Our target was a DUF2605 domain-containing protein from Synechococcales, possibly a single domain of it: MSDLPSTPDSTPRPGAAGELLDQLLGSLLLDFDFWFDRGLLLLQHCPESVLATEDQEALSERLDTARKELIAARTLRSAAPVSMALDMQAMAPWHRLVLSVWNLSAELRQAGVVLPELPPAPKP

We started from this 66-residue minibinder: SDDLEELLEEILDYIESTKKAIKEVRKELKKEGEGSEEIKDILDEIDGYVKKADRKKDRLKRRLNQ

Folding the sequences together gives this model.
């Protein structure tokens, strides 16, 4: 019961779809952060027989870079409350990294690597 | 075996949570009657990634059942 639109001929105000999209994008940033942190933890326990040292280093660098990108994206999103603040071109590489982390996790488990107790996904 | 089940559960939770959120945005977009083309394009891109993730989950599930 707060405010009515100021003028009917002004720019459109955000609707419910826009607010829900913003929540979805925020949730995805948290999910990416979780899976990238998981990937870095898995690499600490990864033998060369599962993933060669050079490939471990490359994956670690990509994960570290993506984490810095997520920090920047979250900072920008908090300063600009519109859902369009995210760079959607960055989303494709982040999704591919998540799939790489899933694959690494499965390969480590199938190889019988003993992993520490892993943190659960954060939930709001 | 329990570790493998935990991985699959985490993956399923991510996929289903994201699918549910996409569905809710699409539902509200229809109610607005005049959807933002930008919102629709973003949703379609996320949905594409979720479909790829779902295929990866199915492949991992088959490997773990072997």
């Amino acid at each position: 019961m707060s405010d009515l639109p100021s003028t009917p001929d002004s720019t459109p105000r955000p609707g419910a779809a826009g607010e829900l999209l913003d929540q979805l994008l925020g949730s995805l940033l948290l999910d990416f952060d979780f899976w990238f942190d998981r990937g870095l933890l898995l690499l600490q326990h990864c033998p060369e027989s599962v993933l060669a040292t050079e490939d471990q280093e490359a994956l670690s660098e990509r994960l570290d870079t993506a984490r810095k990108e997520l920090i920047a994206a979250r900072t920008l999103r908090s300063a600009a409350p519109v859902s369009m603040a995210l760079d959607m071109q960055a989303m494709a590489p982040w999704h591919r990294l998540v799939l790489s982390v899933w694959n690494l996790s499965a390969e480590l488990r199938q190889a019988g690597v003993v992993l520490p107790e892993l943190p659960p996904a954060p939930k709001p | 075996s329990d570790d493998l089940e935990e991985l699959l559960e985490e993956i399923l939770d991510y996929i289903e949570s994201t699918k549910k959120a996409i569905k809710e945005v699409r539902k509200e977009l229809k109610k607005e009657g005049e959807g933002s083309e930008e919102i629709k394009d973003i949703l379609d891109e996320i949905d594409g990634y979720v479909k790829k993730a779902d295929r990866k989950k199915d492949r991992l599930k088959r490997r773990l059942n072997q």

The binder laid two helices across a mostly helical site. At one end, the target offered a hydrophobic patch of Ala17, Leu20, Leu21, Leu24 and Met88. In the middle stood its Trp35, His95 and Trp102, with acidic Asp31 nearby, and at the other end its Asn103, Arg109 and Gln110. Every structure here, and every gain, loss or tie, was a computational estimate rather than a measurement. Each mutant was built on, and compared with, the best design so far, which I'll call the reference.

When leucine 7 to tryptophan, alanine 21 to phenylalanine, glutamate 32 to isoleucine and arginine 63 to threonine were applied, predicted binding weakened sharply. The mutant could not be placed reliably on the target. The binder's Leu7 had rested against target Ser105 and Ala106, and its Ala21 against Leu24, so large rings may not have fitted. Isoleucine also could not supply the hydrogen bonds Glu32 had made to the target's backbone.

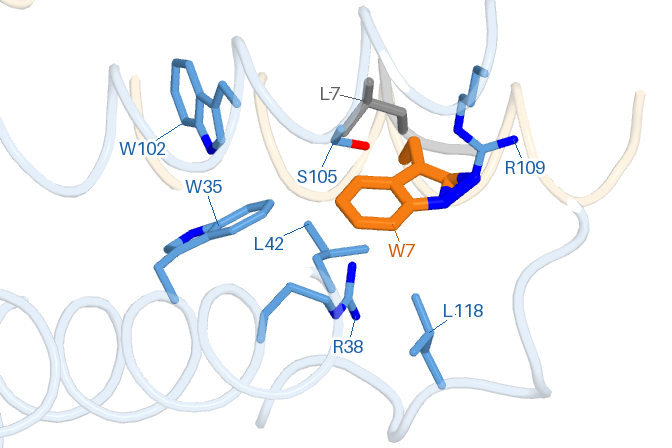
Leucine 7 to tryptophan, with the old side chain gray, the new one orange, and target residues including Trp35, Ser105 and Arg109 blue. Only one of the repeated predictions is pictured each time, with dashes for its possible hydrogen bonds; a bond that most other predictions lack is treated as absent in the text.

As for arginine 63 to aspartate, this mutant was predicted to bind much like the reference, which we kept. On helix 2, Arg63 had hydrogen-bonded to target Asn103 and Gln110, whereas aspartate only grazed Gln110. Those bonds apparently added little.

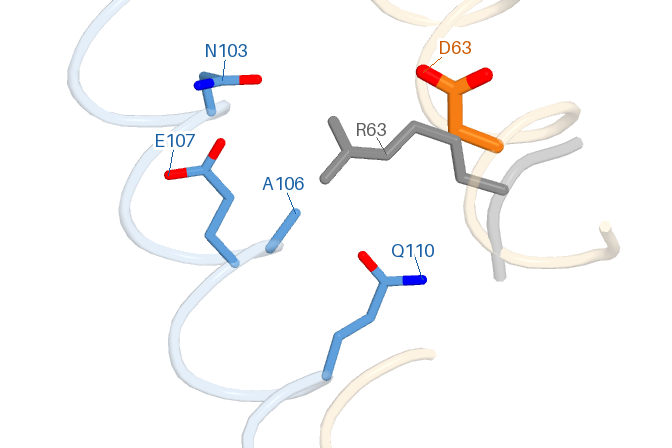
Arginine 63 to aspartate, beside target Asn103, Glu107 and Gln110.

With valine 25 to threonine installed, the design proved a better predicted binder and became the reference. Both side chains, similar in shape, reached from helix 1 to target Ala17, Leu20 and Leu21. The unchanged contacts did not explain why a hydroxyl helped there.

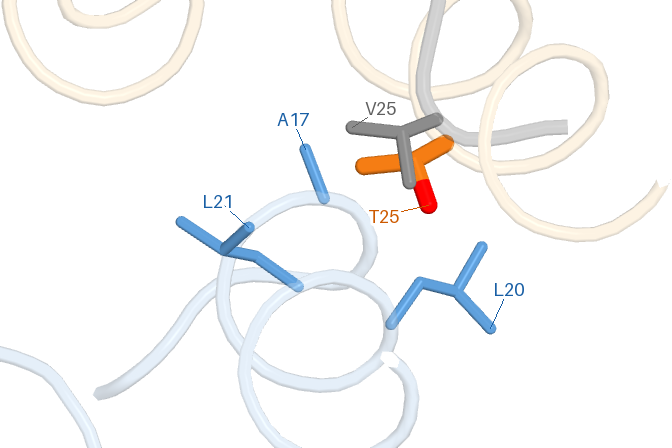
Valine 25 to threonine, with target Ala17, Leu20 and Leu21.

When threonine 25 to leucine, glutamate 28 to phenylalanine and glutamate 34 to glutamine were introduced, the modelled complex was far weaker. The binder's Leu25 and Phe28 kept the same partners, and loop position 34 still made no lasting contact. However, its Leu29 left target Ala17, and its Glu32 lost a hydrogen bond to Ala16. The extra bulk may have displaced this end of helix 1.

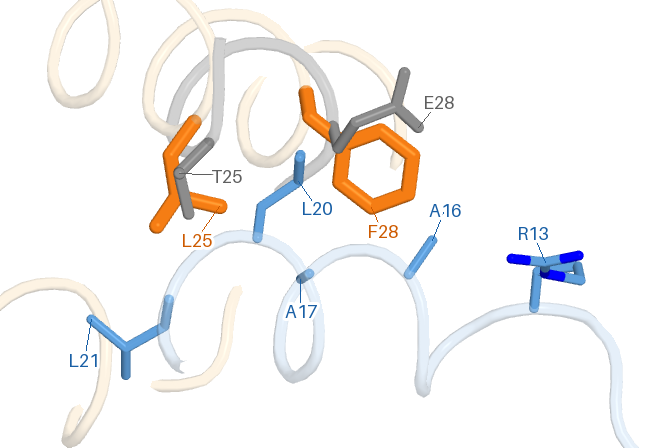
Glutamate 28 to phenylalanine and threonine 25 to leucine, near target Ala16, Ala17, Leu20 and Leu21.

Were the binder to take on isoleucine 15 to valine, glutamate 24 to threonine and threonine 25 to valine, the prediction was a loss of binding. Its Thr24 settled against target Leu20, but the shorter Val15 hardly reached target Trp102. Undoing the favorable threonine at 25 probably contributed too.

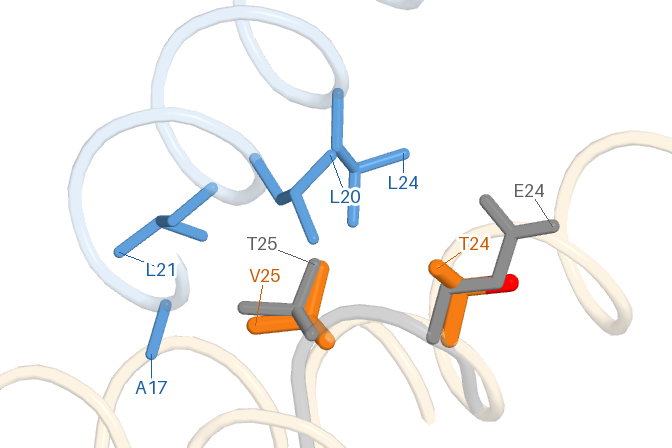
Threonine 25 to valine and glutamate 24 to threonine, with target Ala17, Leu20, Leu21 and Leu24.

Tested computationally, glutamate 28 to tryptophan, isoleucine 39 to glutamine and leucine 60 to proline came out far behind the reference. No trustworthy complex emerged. On helix 2, Ile39 had covered target Leu21, and Leu60 had met target Trp102. Glutamine is a poor partner for leucine and proline disrupts helices, but any of the three mutations could have been responsible.

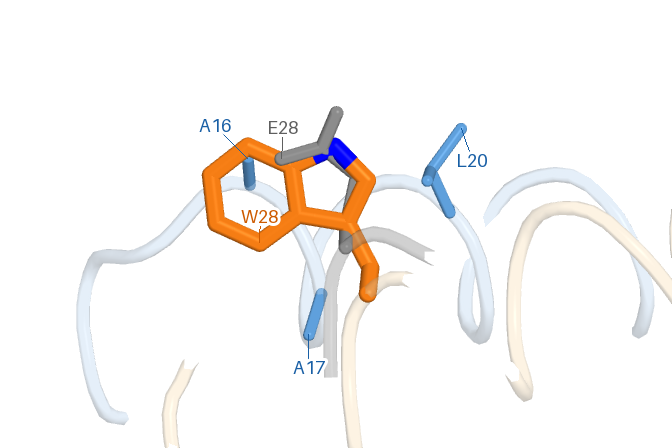
Glutamate 28 to tryptophan, beside target Ala16, Ala17 and Leu20.

When leucine 4 to methionine, leucine 7 to isoleucine, glutamate 38 to lysine and tyrosine 49 to threonine were applied, the computed hold on the target weakened. Binder positions 4 and 38 stayed marginal. Ile7 lost leucine's contacts with target Trp35 and Ala106, while Thr49 kept target His95 but gave up Met88, Met91 and Ala92. Reduced hydrophobic packing seemed the likely cost.

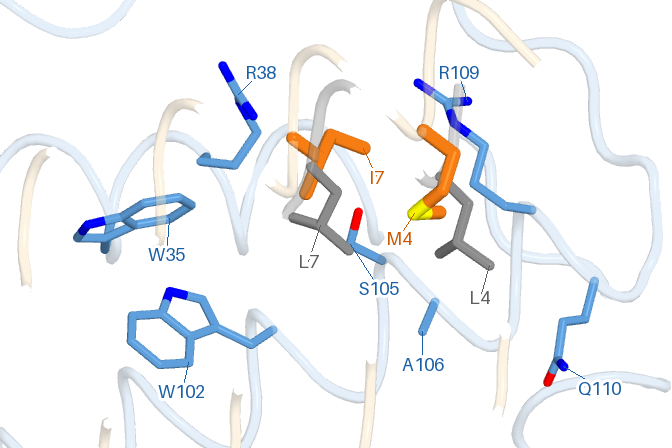
Leucine 7 to isoleucine and leucine 4 to methionine, near target Trp35, Ser105, Ala106 and Arg109.

As for isoleucine 22 to leucine, glutamate 28 to isoleucine, leucine 29 to methionine and glutamate 38 to glutamine, this mutant was predicted to bind much more loosely. The binder's Leu22 made fuller contact with target Leu24, and positions 28 and 29 kept their partners. Its Glu32, though, lost a hydrogen bond to the backbone of target Ala17, again suggesting that this end of helix 1 was easily disturbed.

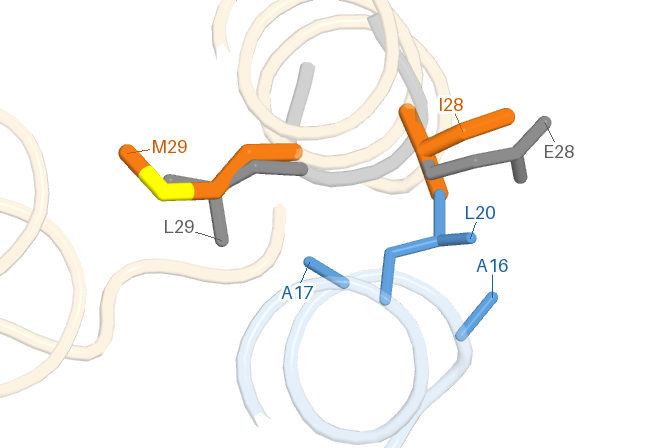
Glutamate 28 to isoleucine and leucine 29 to methionine, with target Ala16, Ala17 and Leu20.

With aspartate 3 to glycine, tyrosine 14 to glutamine, serine 17 to arginine and tyrosine 49 to leucine installed, the modelled binder was superior, and all four joined Thr25 in the reference. On helix 1, Gln14 traded contact with target Trp102 for a hydrogen bond to Trp35, while Arg17 gained a salt bridge to target Asp31 and a hydrogen bond to Ser27. Gly3 kept the backbone bond to target Arg109, and Leu49 held target Met91 and His95 while releasing Met88 and Ala92. The polar network around Asp31 was a plausible cause, although no mutation was isolated.

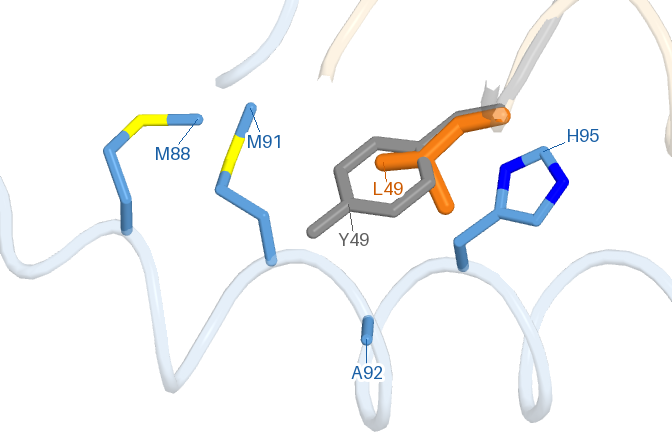
Tyrosine 49 to leucine, among target Met88, Met91, Ala92 and His95.

When isoleucine 15 to valine, glutamate 45 to glutamine, lysine 56 to serine and arginine 63 to serine were introduced, the predicted complex was much weaker. The binder's Gln45 still lay on target Met88, but Val15 lost target Trp102, Ser56 lost Leu99 and the hydrogen bond to Asn103, and Ser63 lost a salt bridge to Glu107. Shortening three side chains together probably removed too much of the interface.

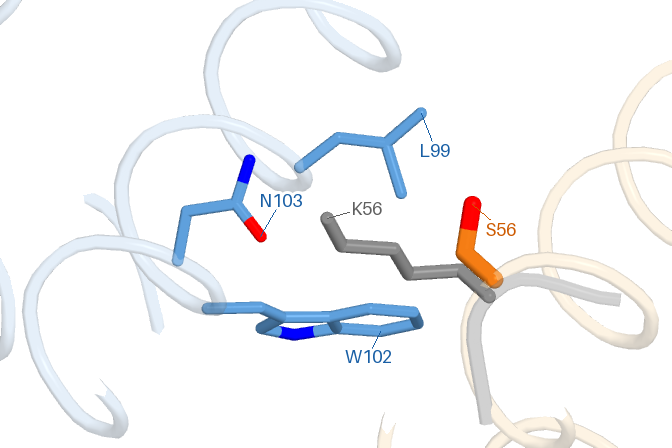
Lysine 56 to serine, with target Leu99, Trp102 and Asn103.

Were the binder to take on glutamine 14 to aspartate alone, the expected result was a large loss of binding. The hydrogen bond to target Trp35 survived, but a negative charge now sat close to target Asp31, making repulsion the natural inference. The binder's Arg17 also lost its bond to Ser27, and its Lys56 came off Trp102.

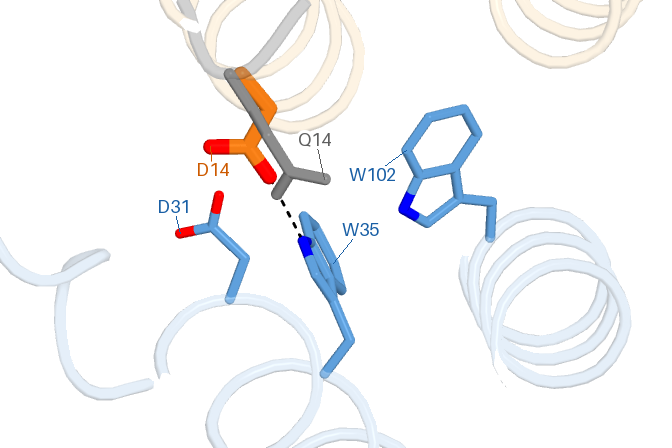
Glutamine 14 to aspartate, beside target Asp31, Trp35 and Trp102.

Tested together, arginine 17 to methionine, glutamate 28 to arginine, leucine 49 to isoleucine and alanine 53 to valine came out far behind the reference in predicted binding. The mutant's placement was uncertain. Methionine could not replace the salt bridge to target Asp31, and valine may have crowded target Trp102, where the binder's small Ala53 had fitted.

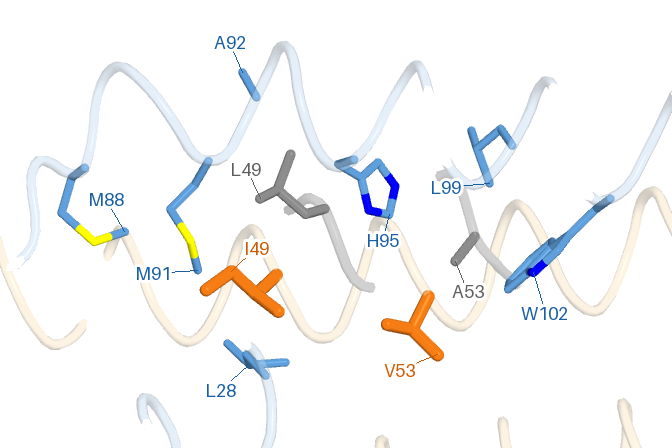
Leucine 49 to isoleucine and alanine 53 to valine, laid onto the reference's pose near target Met91, His95 and Trp102.

When glutamine 14 to arginine, alanine 21 to valine, isoleucine 42 to threonine and leucine 60 to phenylalanine were applied, computed binding fell steeply. The binder's Arg14 formed a salt bridge to target Asp31, but its Arg17 lost both Asp31 and Ser27, as though the arginines competed. Its Ile11 also left target Trp35. Val21 and Thr42 kept their partners and Phe60 added target Ala106, though none could be cleared of blame.

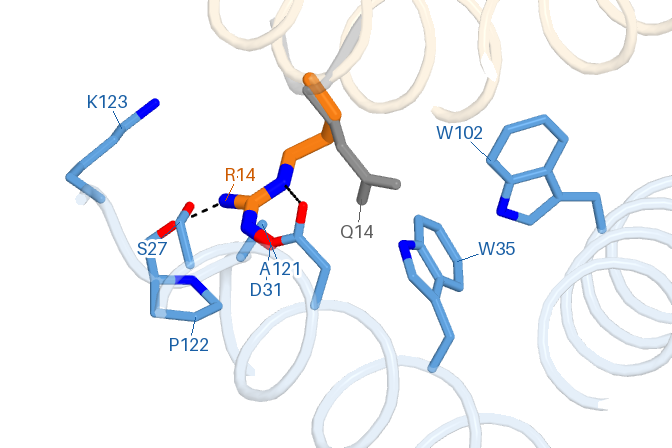
Glutamine 14 to arginine, near target Ser27, Asp31, Trp35 and Pro122.

As for leucine 7 to lysine, glutamine 14 to aspartate, glutamate 32 to lysine and leucine 49 to valine, this mutant was expected to bind far more loosely, and it left no dependable arrangement to inspect. The binder's Asp14 had already been damaging alone. Lys7 would also have brought charge to a spot where leucine had nestled against target Trp35 and Ala106, and Lys32 could not accept hydrogen bonds as glutamate had.

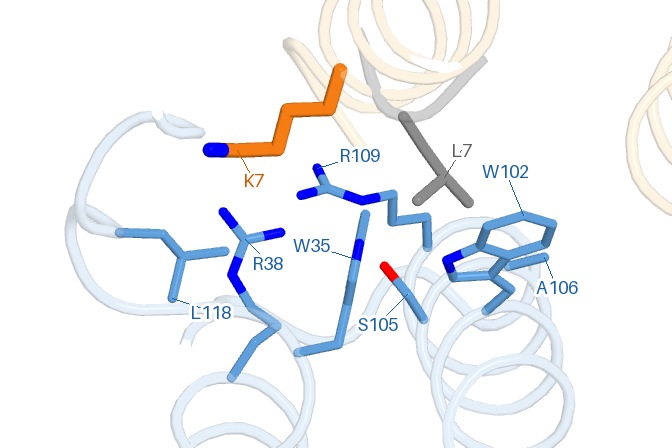
Leucine 7 to lysine, laid onto the reference's pose near target Trp35, Arg38, Ala106 and Arg109.

With glutamate 38 to phenylalanine installed, the design proved a roughly equivalent predicted binder, and the mutation was not kept. Glutamate had made no lasting contact from helix 2, whereas the ring reached target Met84. An extra contact at the rim apparently bought little.

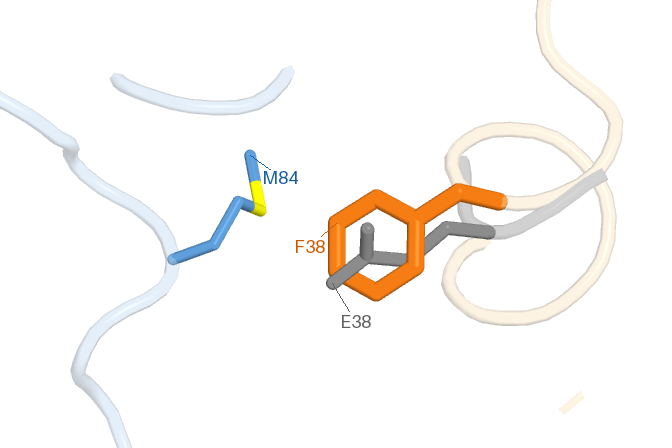
Glutamate 38 to phenylalanine, beside target Met84.

When leucine 4 to methionine, lysine 31 to glutamate and aspartate 58 to arginine were introduced, the modelled complex was far weaker, with no reliable geometry. The binder's Leu4 had only brushed target Arg109, and the other two had no stable partner, so the contacts offered no explanation.

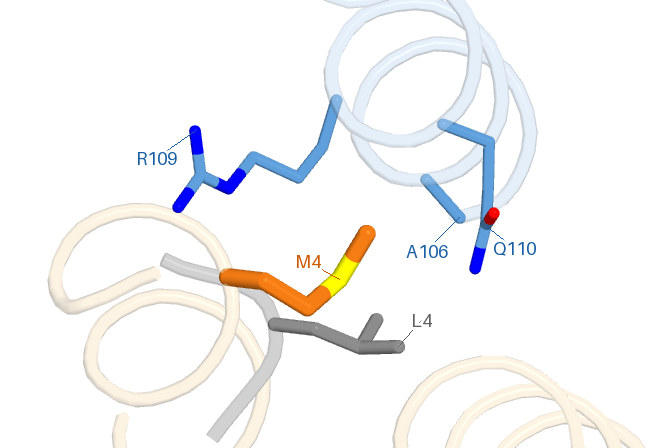
Leucine 4 to methionine, with target Ala106, Arg109 and Gln110.

Were the binder to take on leucine 4 to methionine, glutamate 45 to phenylalanine and alanine 53 to serine, the prediction was improved binding, and this became the reference. Met4 reached target Ala106, Phe45 covered target Met91 as well as Met88, and Ser53 hydrogen-bonded to target His95 while staying against Trp102. The binder's Lys52 also met His95, though its Leu49 left Met91. Aromatic rings pair well with methionine, and serine adds a bond with little bulk, but the credit could not be divided.

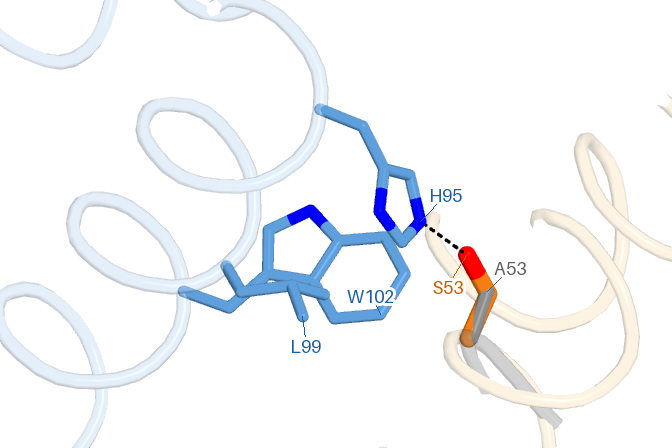
Alanine 53 to serine, among target His95, Leu99 and Trp102.

Tested computationally, glutamine 14 to tyrosine, isoleucine 42 to threonine and leucine 49 to tryptophan came out about level with the reference, which stayed. Trp49 spread across target Phe32, Met88, Met91, Ala92 and His95, while the binder's Lys52 left His95. Tyr14 exchanged the bond to target Trp35 for packing against Leu28 and Trp102. Gains and losses may have cancelled.

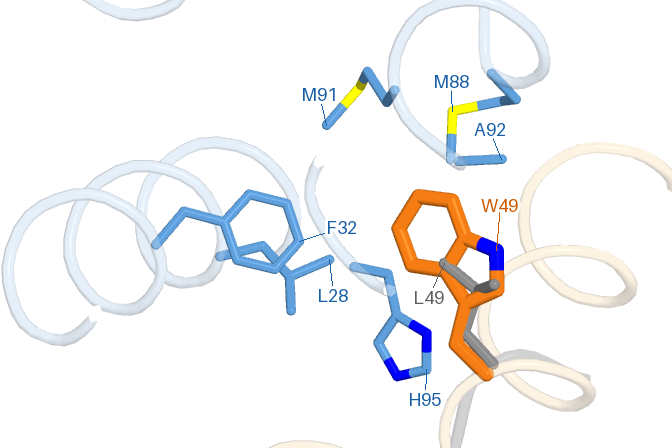
Leucine 49 to tryptophan, with target Phe32, Met88, Met91 and His95.

When glutamine 14 to asparagine, glutamate 28 to glycine and glutamate 32 to aspartate were applied, predicted binding was essentially unchanged, and the reference stood. Asn14 and Gly28 only skimmed the target, but Asp32 preserved the hydrogen bonds to the backbone of target Ala16 and Ala17. New packing of the binder's Ile15 on target Trp102 and Lys56 on target Asn103 perhaps compensated.

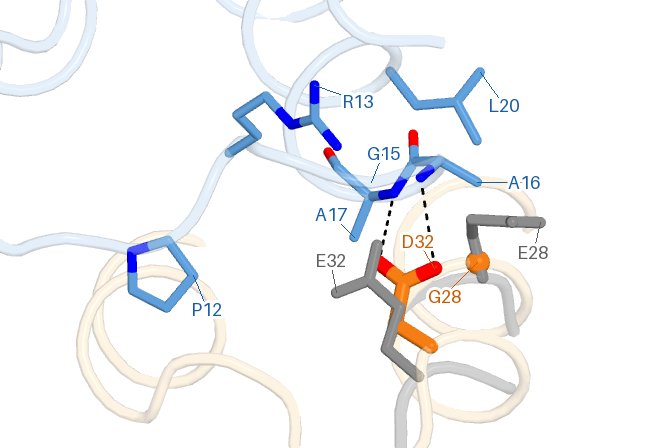
Glutamate 32 to aspartate and glutamate 28 to glycine, near target Gly15, Ala16, Ala17 and Leu20.

The best design, predicted to bind far better than the start, carried Gly3, Met4, Gln14, Arg17, Thr25, Phe45, Leu49 and Ser53 in a confidently modelled interface: SDGMEELLEEILDQIERTKKAIKETRKELKKEGEGSEEIKDILDFIDGLVKKSDRKKDRLKRRLNQ

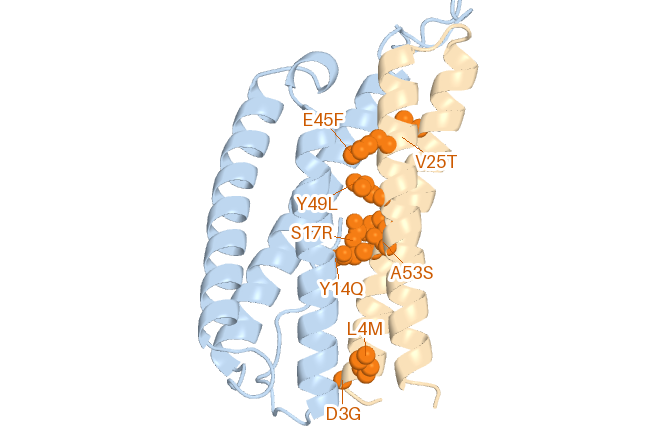
The whole final complex, with the target pale blue, the binder pale orange, and side chains that differ from the start as orange spheres.

So what did this target want? On binder helix 1, the predictions favored leucine at 7 against target Trp35, a neutral residue at 14 and arginine at 17 beside target Asp31, threonine at 25, and an acidic residue at 32 bonding to the target's backbone. On helix 2, they favored hydrophobic side chains at 39, 45, 46 and 49, serine at 53 beside target His95, and lysine at 56 and leucine at 60 over target Trp102. Among the gains, only Thr25 was isolated. The predictions argued most clearly against negative charge at 14 and, more tentatively, against extra bulk at 21 and 25, proline within a helix, and shortening several side chains around target Trp102 at once.